The target is a DUF167 domain-containing protein from Paracoccaceae, possibly one domain of a longer chain. The site spans a helix near its N-terminus, the following loop, and neighbouring strands and loops. The binder is a nanobody, numbered sequentially along its chain.

Target: MSTPELSADALRAHVDDAGRLAVKVTPGAKRTAVTEDAQGVRVFVRAAPDKGKANAAVRALLAERLGIARSCIRLIRGETARSKVFAIEE

Starting nanobody: QVQLVESGGRLVQTGGSLRLSCAASGDISSFGIMGWFRQAPGKEREFVAAIRIKTGTTYYADSVAGRFTISRDNAKNTVALQMNSLKPEDTAIYYCAALDRGSLYSGYNYWGQGTQVTVSS

Computed backbone of the complex, before any changes:
Amino acid sequence: MSTPELSADALRAHVDDAGRLAVKVTPGAKRTAVTEDAQGVRVFVRAAPDKGKANAAVRALLAERLGIARSCIRLIRGETARSKVFAIEE
Amino acid sequence: QVQLVESGGRLVQTGGSLRLSCAASGDISSFGIMGWFRQAPGKEREFVAAIRIKTGTTYYADSVAGRFTISRDNAKNTVALQMNSLKPEDTAIYYCAALDRGSLYSGYNYWGQGTQVTVSS
Repeated sequence: MSTPELSADALRAHVDDAGRLAVKVTPGAKRTAVTEDAQGVRVFVRAAPDKGKANAAVRALLAERLGIARSCIRLIRGETARSKVFAIEE
Repeated sequence: QVQLVESGGRLVQTGGSLRLSCAASGDISSFGIMGWFRQAPGKEREFVAAIRIKTGTTYYADSVAGRFTISRDNAKNTVALQMNSLKPEDTAIYYCAALDRGSLYSGYNYWGQGTQVTVSS
């Protein structure tokens, strides 16, 4: 289960040519992490399952790992779902 | 129906070099990104390198940066991974993969069957 976290470059390689990044989120996790498995990018946040809190935590974490401002990241799909799509503007 | 086929995996000694190739059955210009992933025994598959097909922009995992070079050959419809200064830790099955332009999947959506690279001490 010890999956190494994605570097900024590795994470950027999952952003498509339309600037979209699809992830699957685990809220209420015991750690914060951005990793990859066979099905794609996984994001773990400690934030409670409250969808607003989890969404804000995921956006903040992705911005940190990409080295960009939070305003460059916008949730565009999956407001209430674990599978989410973010628009990345650099 | 796009198929990706890797080749070039073999046994090499530490410090050696190896070139992997990935041939696509369809025109690779229809993909946004193509890349290489690897999976060592008992570990999750991990990102190695990728290249944006239209711009040539490259991305590398920290563990391979400076040692591996990804390139594309649109005329031959292939993507290649030049691996230099190989280490035993590079031992893995290497997979070619592609991410469609505009895809909403949570990961790369086309995958090859893999080619084994083994680096001995």

All structures and binding effects here are predicted by computation, not measured in a laboratory. Each variant alters the baseline, the best nanobody so far.

## Position 108

Assume phenylalanine were introduced in place of Tyr108, in CDR3. Is binding predicted to drop? Yes, sharply. The tyrosine rests against target His14 and hydrogen-bonds to the backbone of target Ala13. Phenylalanine keeps the ring but lacks the hydroxyl, and no reliable complex emerges, suggesting that the hydrogen bond anchors the loop.

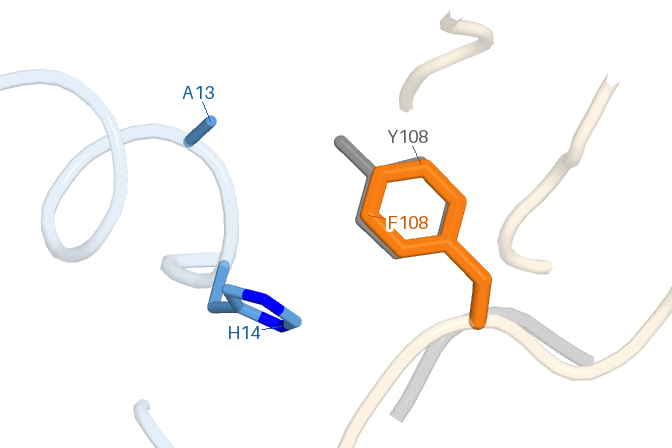
Phenylalanine replaces Tyr108 near target Ala13 and His14, with the old side chain gray, the new one orange and the target blue. In every panel, a dashed line is a polar contact in that particular model; only those that persist from model to model count as bonds in the text.

## Position 33

With threonine in place of Ile33, in CDR1, is predicted binding stronger or weaker? Weaker. Isoleucine packs against target Ala13, whereas threonine only grazes Ala13 and Val15. A polar side chain probably suits this nonpolar patch less well.

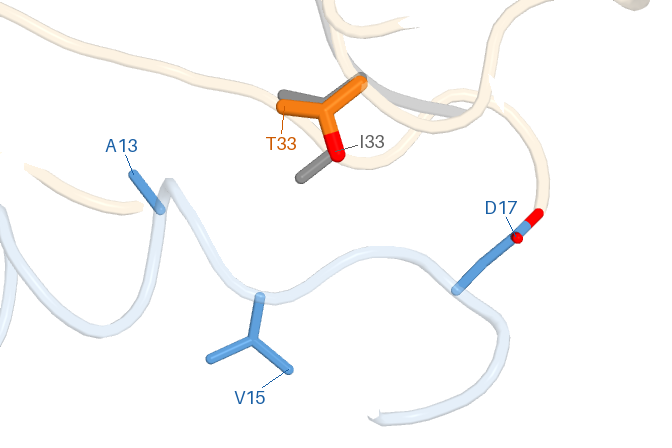
Threonine replaces Ile33 near target Ala13, Val15 and Asp17.

## Positions 99 and 101

Does modelled binding get worse or better with tyrosine in place of Leu99 and alanine in place of Arg101? Most likely neither. Both sit in CDR3. Tyrosine preserves leucine's packing on target His14 and Asp16, while alanine gives up the salt bridge to target Asp17. Binder Tyr105 gains contact with target Arg77 and Val85, and binder Ser106 stops packing on target Ala22. Gains and losses may cancel, and the baseline stands.

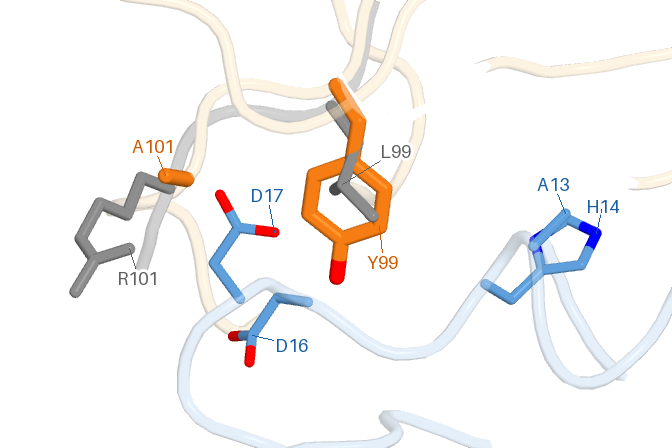
Tyrosine replaces Leu99 and alanine replaces Arg101 near target His14, Asp16 and Asp17.

## Positions 32, 59 and 104

Do tyrosine in place of Gly32, phenylalanine in place of Tyr59 and arginine in place of Leu104 weaken predicted binding? Yes, greatly, leaving no dependable pose. In the baseline, Gly32 skims target Asp17, Tyr59 of CDR2 covers target Asp9, Arg12 and Ala13, and Leu104 meets target Arg77. Crowding, a missing hydroxyl or repulsion between arginines could each contribute.

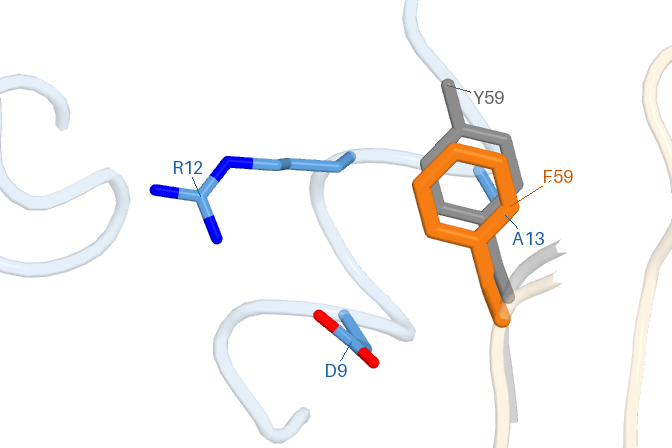
Phenylalanine replaces Tyr59 near target Asp9, Arg12 and Ala13.

## Position 58

Is it correct that alanine in place of Thr58 outperforms the baseline in predicted binding? No, the two are on par. Either residue at this CDR2 position merely brushes target Asp9, so the threonine hydroxyl seems to add little. The baseline is unchanged.

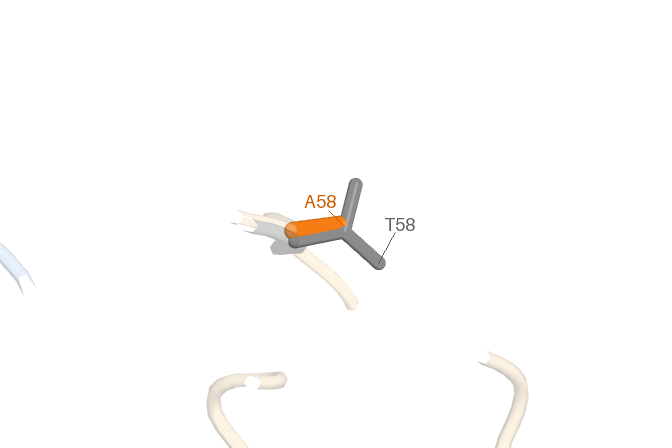
Alanine replaces Thr58, with no target residue near enough to draw.

## Position 106

Is glutamine in place of Ser106 deleterious to predicted binding? No, it is advantageous and becomes the baseline. This CDR3 serine packs on target Ala22 and hydrogen-bonds to the backbones of target Gln39 and Val41. Glutamine only lightly touches these, along with target Val23 and Ser83, so the contacts do not explain the gain.

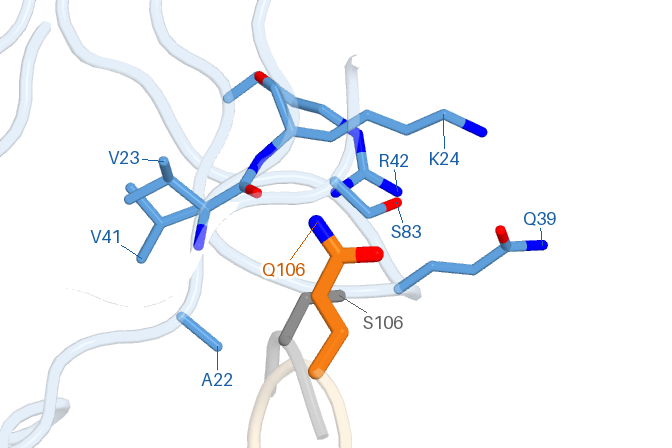
Glutamine replaces Ser106 near target Ala22, Gln39 and Val41.

## Positions 33 and 102

Assume valine in place of Ile33 and aspartate in place of Gly102. Is binding predicted to drop? No, it rises, and both are carried forward. Valine stays nonpolar and, like isoleucine in this baseline, just skims target Ala13 and Val15. Where glycine hardly meets the target, aspartate forms a salt bridge with its Arg20, despite the like charge of its Asp16 nearby. Binder Arg101 and Ser103 gain hydrogen bonds to target Asp17 and Asp16 respectively, while binder Leu104 loses its packing. The polar network is a plausible cause, though neither substitution is tested alone.

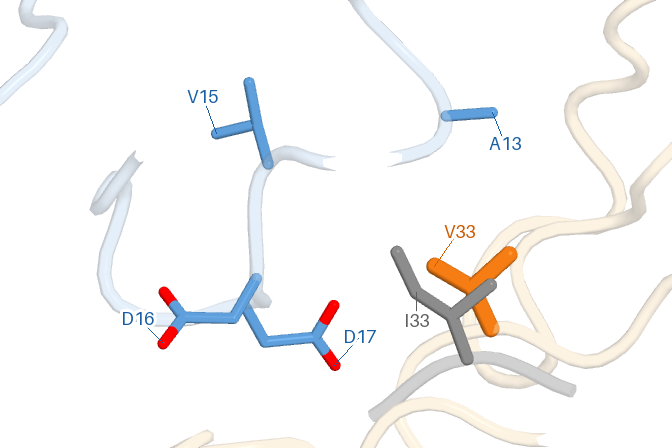
Valine replaces Ile33 near target Ala13, Val15, Asp16 and Asp17.

## Positions 59 and 108

With glutamate in place of Tyr59 and tryptophan in place of Tyr108, is predicted binding stronger or weaker? Far weaker, with no trustworthy pose. Both tyrosines lie against the target helix. Glutamate would bring negative charge toward target Asp9, and tryptophan lacks the hydroxyl that reaches target Ala13. Either could be responsible.

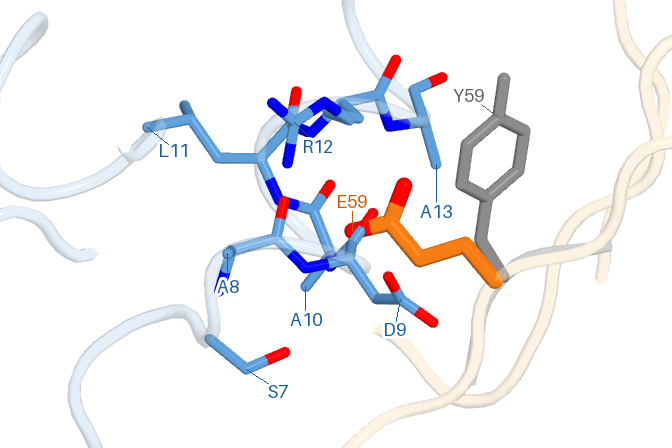
Glutamate replaces Tyr59 near target Asp9, Arg12 and Ala13, overlaid on the baseline pose.

## Position 59

Does modelled binding get worse or better with arginine in place of Tyr59? Most likely much worse, as the complex no longer settles into a clear arrangement. Arginine could pair with target Asp9, but would also approach target Arg12. The tyrosine's flat ring probably fits across these residues and Ala13 better than a flexible, charged chain.

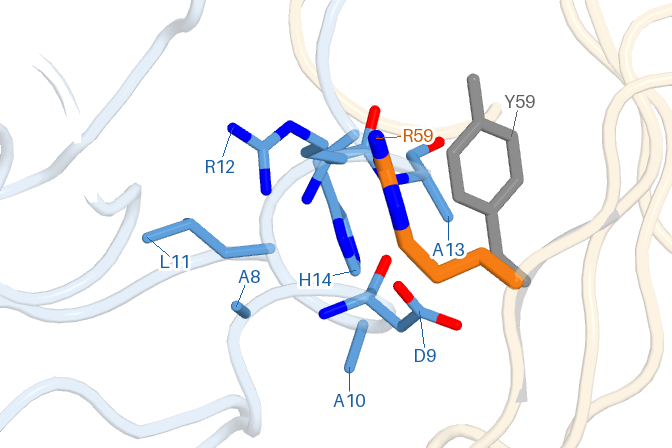
Arginine replaces Tyr59 near target Asp9, Arg12 and Ala13, overlaid on the baseline pose.

## Positions 31, 106 and 107

Do leucine in place of Phe31, serine in place of Gln106 and lysine in place of Gly107 weaken predicted binding? No, they strengthen it, and all three join the baseline. None of the outgoing residues holds a steady contact here, nor does the new leucine in CDR1. The restored serine packs on target His14 and Ala22 and hydrogen-bonds to both backbones, a different arrangement from its original one. Lysine grazes target Ala38 and Gln39. Binder Leu99 and Ser103 each lose a contact with target Asp16, and binder Tyr105 leaves target Arg77. Since glutamine wins earlier, serine's value may depend on its neighbours, but the credit cannot be divided.

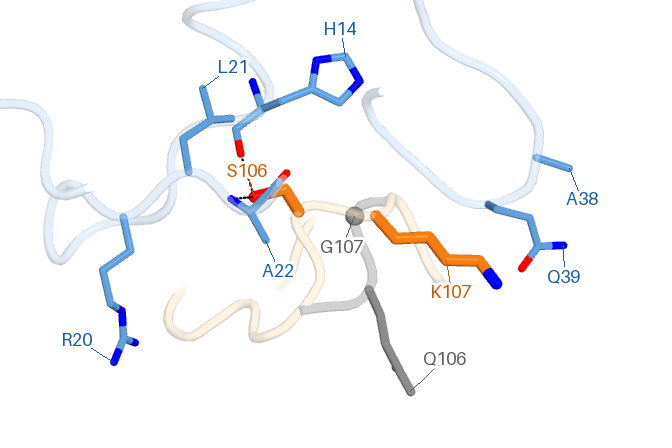
Serine replaces Gln106 and lysine replaces Gly107 near target His14, Ala22, Ala38 and Gln39, with the old binder overlaid on the new pose.

## Positions 103, 107 and 108

Is it correct that leucine in place of Ser103, proline in place of Lys107 and glutamate in place of Tyr108 outperform the baseline? No, predicted binding falls far short, and no convincing pose remains. Ser103 bonds through its backbone to target Asp16, an arrangement that a bulkier side chain might disturb. Proline restricts the loop, and glutamate removes the ring from target Ala13 and His14. Their effects cannot be separated.

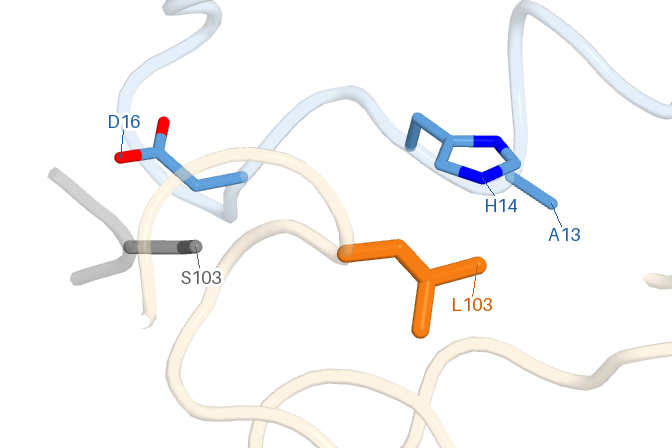
Leucine replaces Ser103 near target Ala13, His14 and Asp16, overlaid on the baseline pose.

## Positions 32, 102 and 103

Are tyrosine in place of Gly32, phenylalanine in place of Asp102 and asparagine in place of Ser103 deleterious to predicted binding? Yes, severely, and the binder's placement becomes uncertain. Phenylalanine cannot keep the salt bridge to target Arg20, while the other two add bulk beside target Asp17 and Asp16. Any of them may matter.

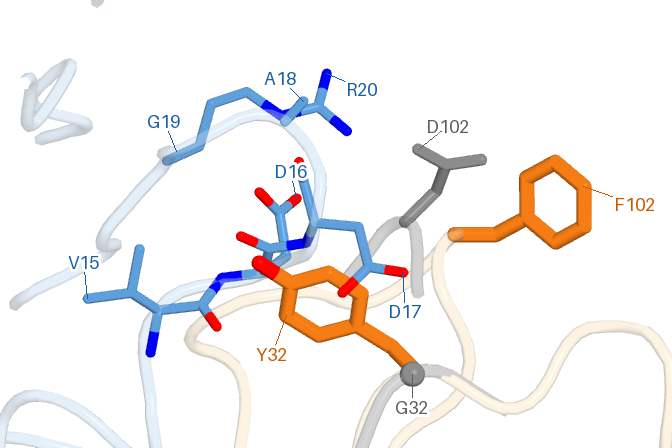
Phenylalanine replaces Asp102 and tyrosine replaces Gly32 near target Asp16, Asp17 and Arg20, overlaid on the baseline pose.

## Positions 100 and 107

Assume glutamate in place of Asp100 and serine in place of Lys107. Is binding predicted to drop? Yes, steeply. Yet either acid only brushes target Asp16, and serine, like lysine, skims target Ala38 and Gln39, adding Gly40. Such faint contacts leave the loss unexplained.

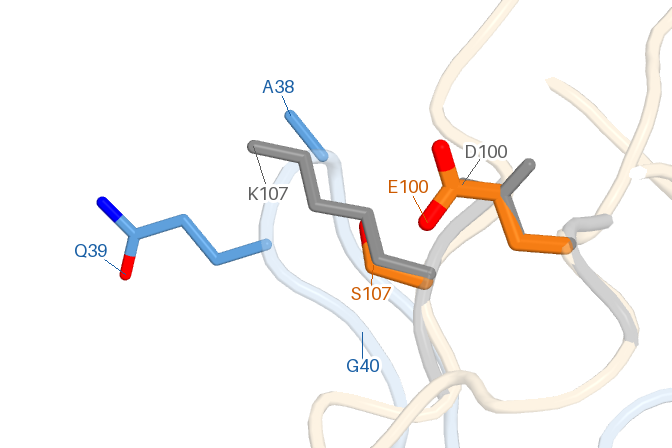
Serine replaces Lys107 and glutamate replaces Asp100, with target Ala38, Gln39 and Gly40 drawn.

## Positions 105 and 108

With phenylalanine in place of Tyr105 and histidine in place of Tyr108, is predicted binding stronger or weaker? Much weaker, without a credible complex. Tyr105 hardly reaches target Ala22, while Tyr108 bonds to the backbone of target Ala13. The shorter histidine may miss that bond, consistent with the earlier phenylalanine at 108, although the change at 105 could contribute.

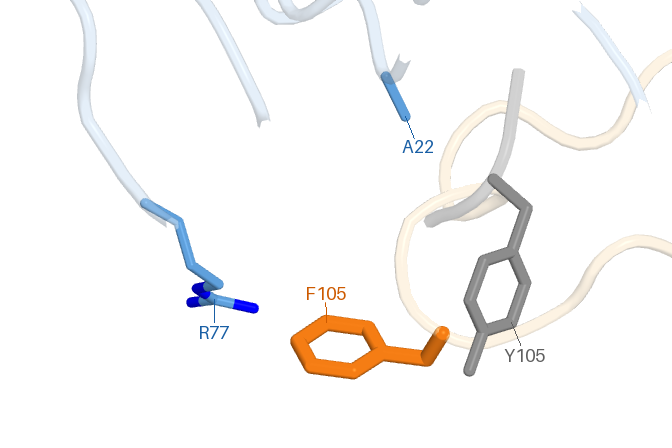
Phenylalanine replaces Tyr105 near target Ala22 and Arg77, overlaid on the baseline pose.

## Position 59 again

Does modelled binding get worse or better with serine in place of Tyr59? Most likely far worse, and no firm pose is found. Serine offers a hydroxyl but cannot span target Asp9, Arg12 and Ala13. Together with the arginine variant, this suggests that the ring's broad packing matters.

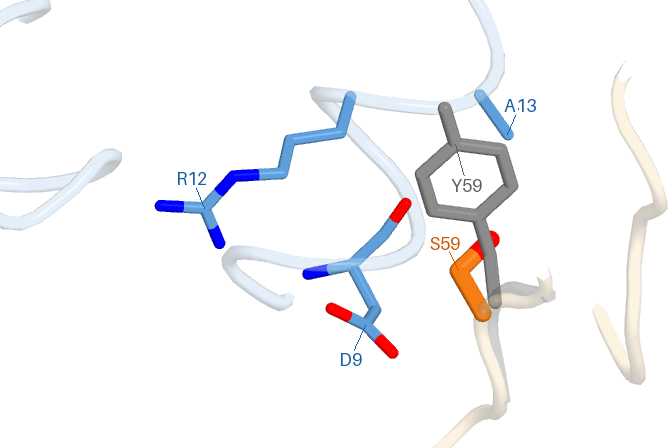
Serine replaces Tyr59 near target Asp9, Arg12 and Ala13, overlaid on the baseline pose.

## Position 101

Does asparagine in place of Arg101 weaken predicted binding? Yes, drastically, leaving the pose unresolved. Arginine now packs on target Asp17 and shares a backbone-to-backbone hydrogen bond with it. Asparagine could in principle keep that bond, but has less reach and no charge. Because alanine is tolerated alongside Tyr99 in the starting design, the need for arginine may depend on the surrounding loop.

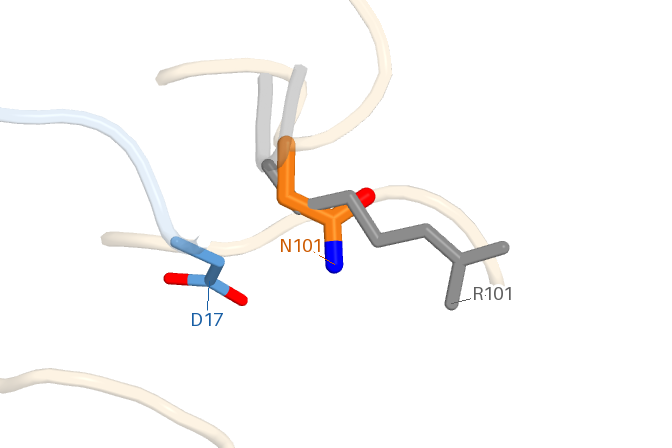
Asparagine replaces Arg101 near target Asp17, overlaid on the baseline pose.

## Positions 52 and 59

Is it correct that isoleucine in place of Arg52 and histidine in place of Tyr59 outperform the baseline? No, they are predicted to bind far worse, with no well-defined complex. Arg52, in CDR2, forms a salt bridge with target Asp17 and hydrogen-bonds to the backbones of target Arg12 and Val15. Isoleucine can do neither, and histidine offers the helix a smaller ring. Both losses may count.

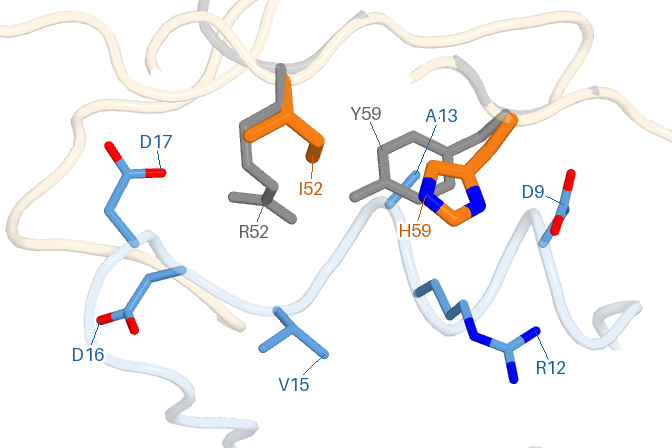
Histidine replaces Tyr59 and isoleucine replaces Arg52 near target Asp9, Arg12, Val15 and Asp17, overlaid on the baseline pose.

## What the target asks of a binder

The best design carries Leu31, Val33, Asp102 and Lys107, with position 106 back at serine. Its modelled interface is well defined, and its predicted binding is far better than at the start.

Final nanobody: QVQLVESGGRLVQTGGSLRLSCAASGDISSLGVMGWFRQAPGKEREFVAAIRIKTGTTYYADSVAGRFTISRDNAKNTVALQMNSLKPEDTAIYYCAALDRDSLYSKYNYWGQGTQVTVSS

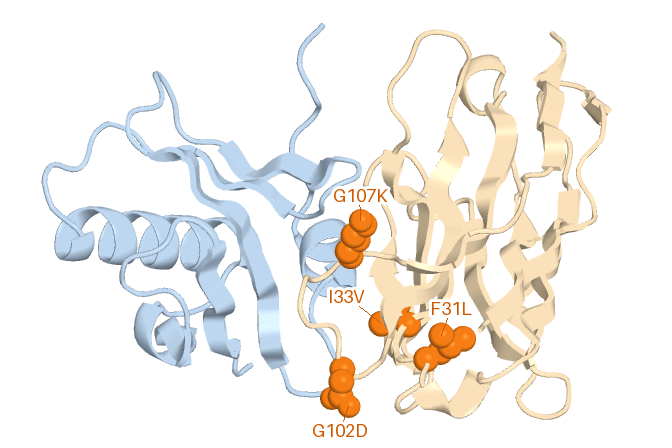
The final complex shows the target in pale blue, the binder in pale orange and side chains that differ from the start as orange spheres.

Against the target helix, the predictions favor tyrosine at binder positions 59 and 108, apparently for broad packing at 59 and a ring with a bonding hydroxyl at 108. Binder Phe47 and Leu99 add nonpolar packing, and the backbone of Tyr60 bonds to target Asp9.

Beyond the helix, they favor complementary charges and backbone hydrogen bonds: binder Arg52 and Arg101 at target Asp17, Asp102 at target Arg20, Ser103 at target Asp16, and Ser106 at target His14 and Ala22. Position 33 appears to prefer a nonpolar side chain.

The predictions argue most directly against replacing Tyr59 or Tyr108, putting threonine at 33, or putting asparagine at 101 in this loop. Bulk at 32 and changes at 100 or 107 also warrant caution, though that evidence comes only from combined substitutions.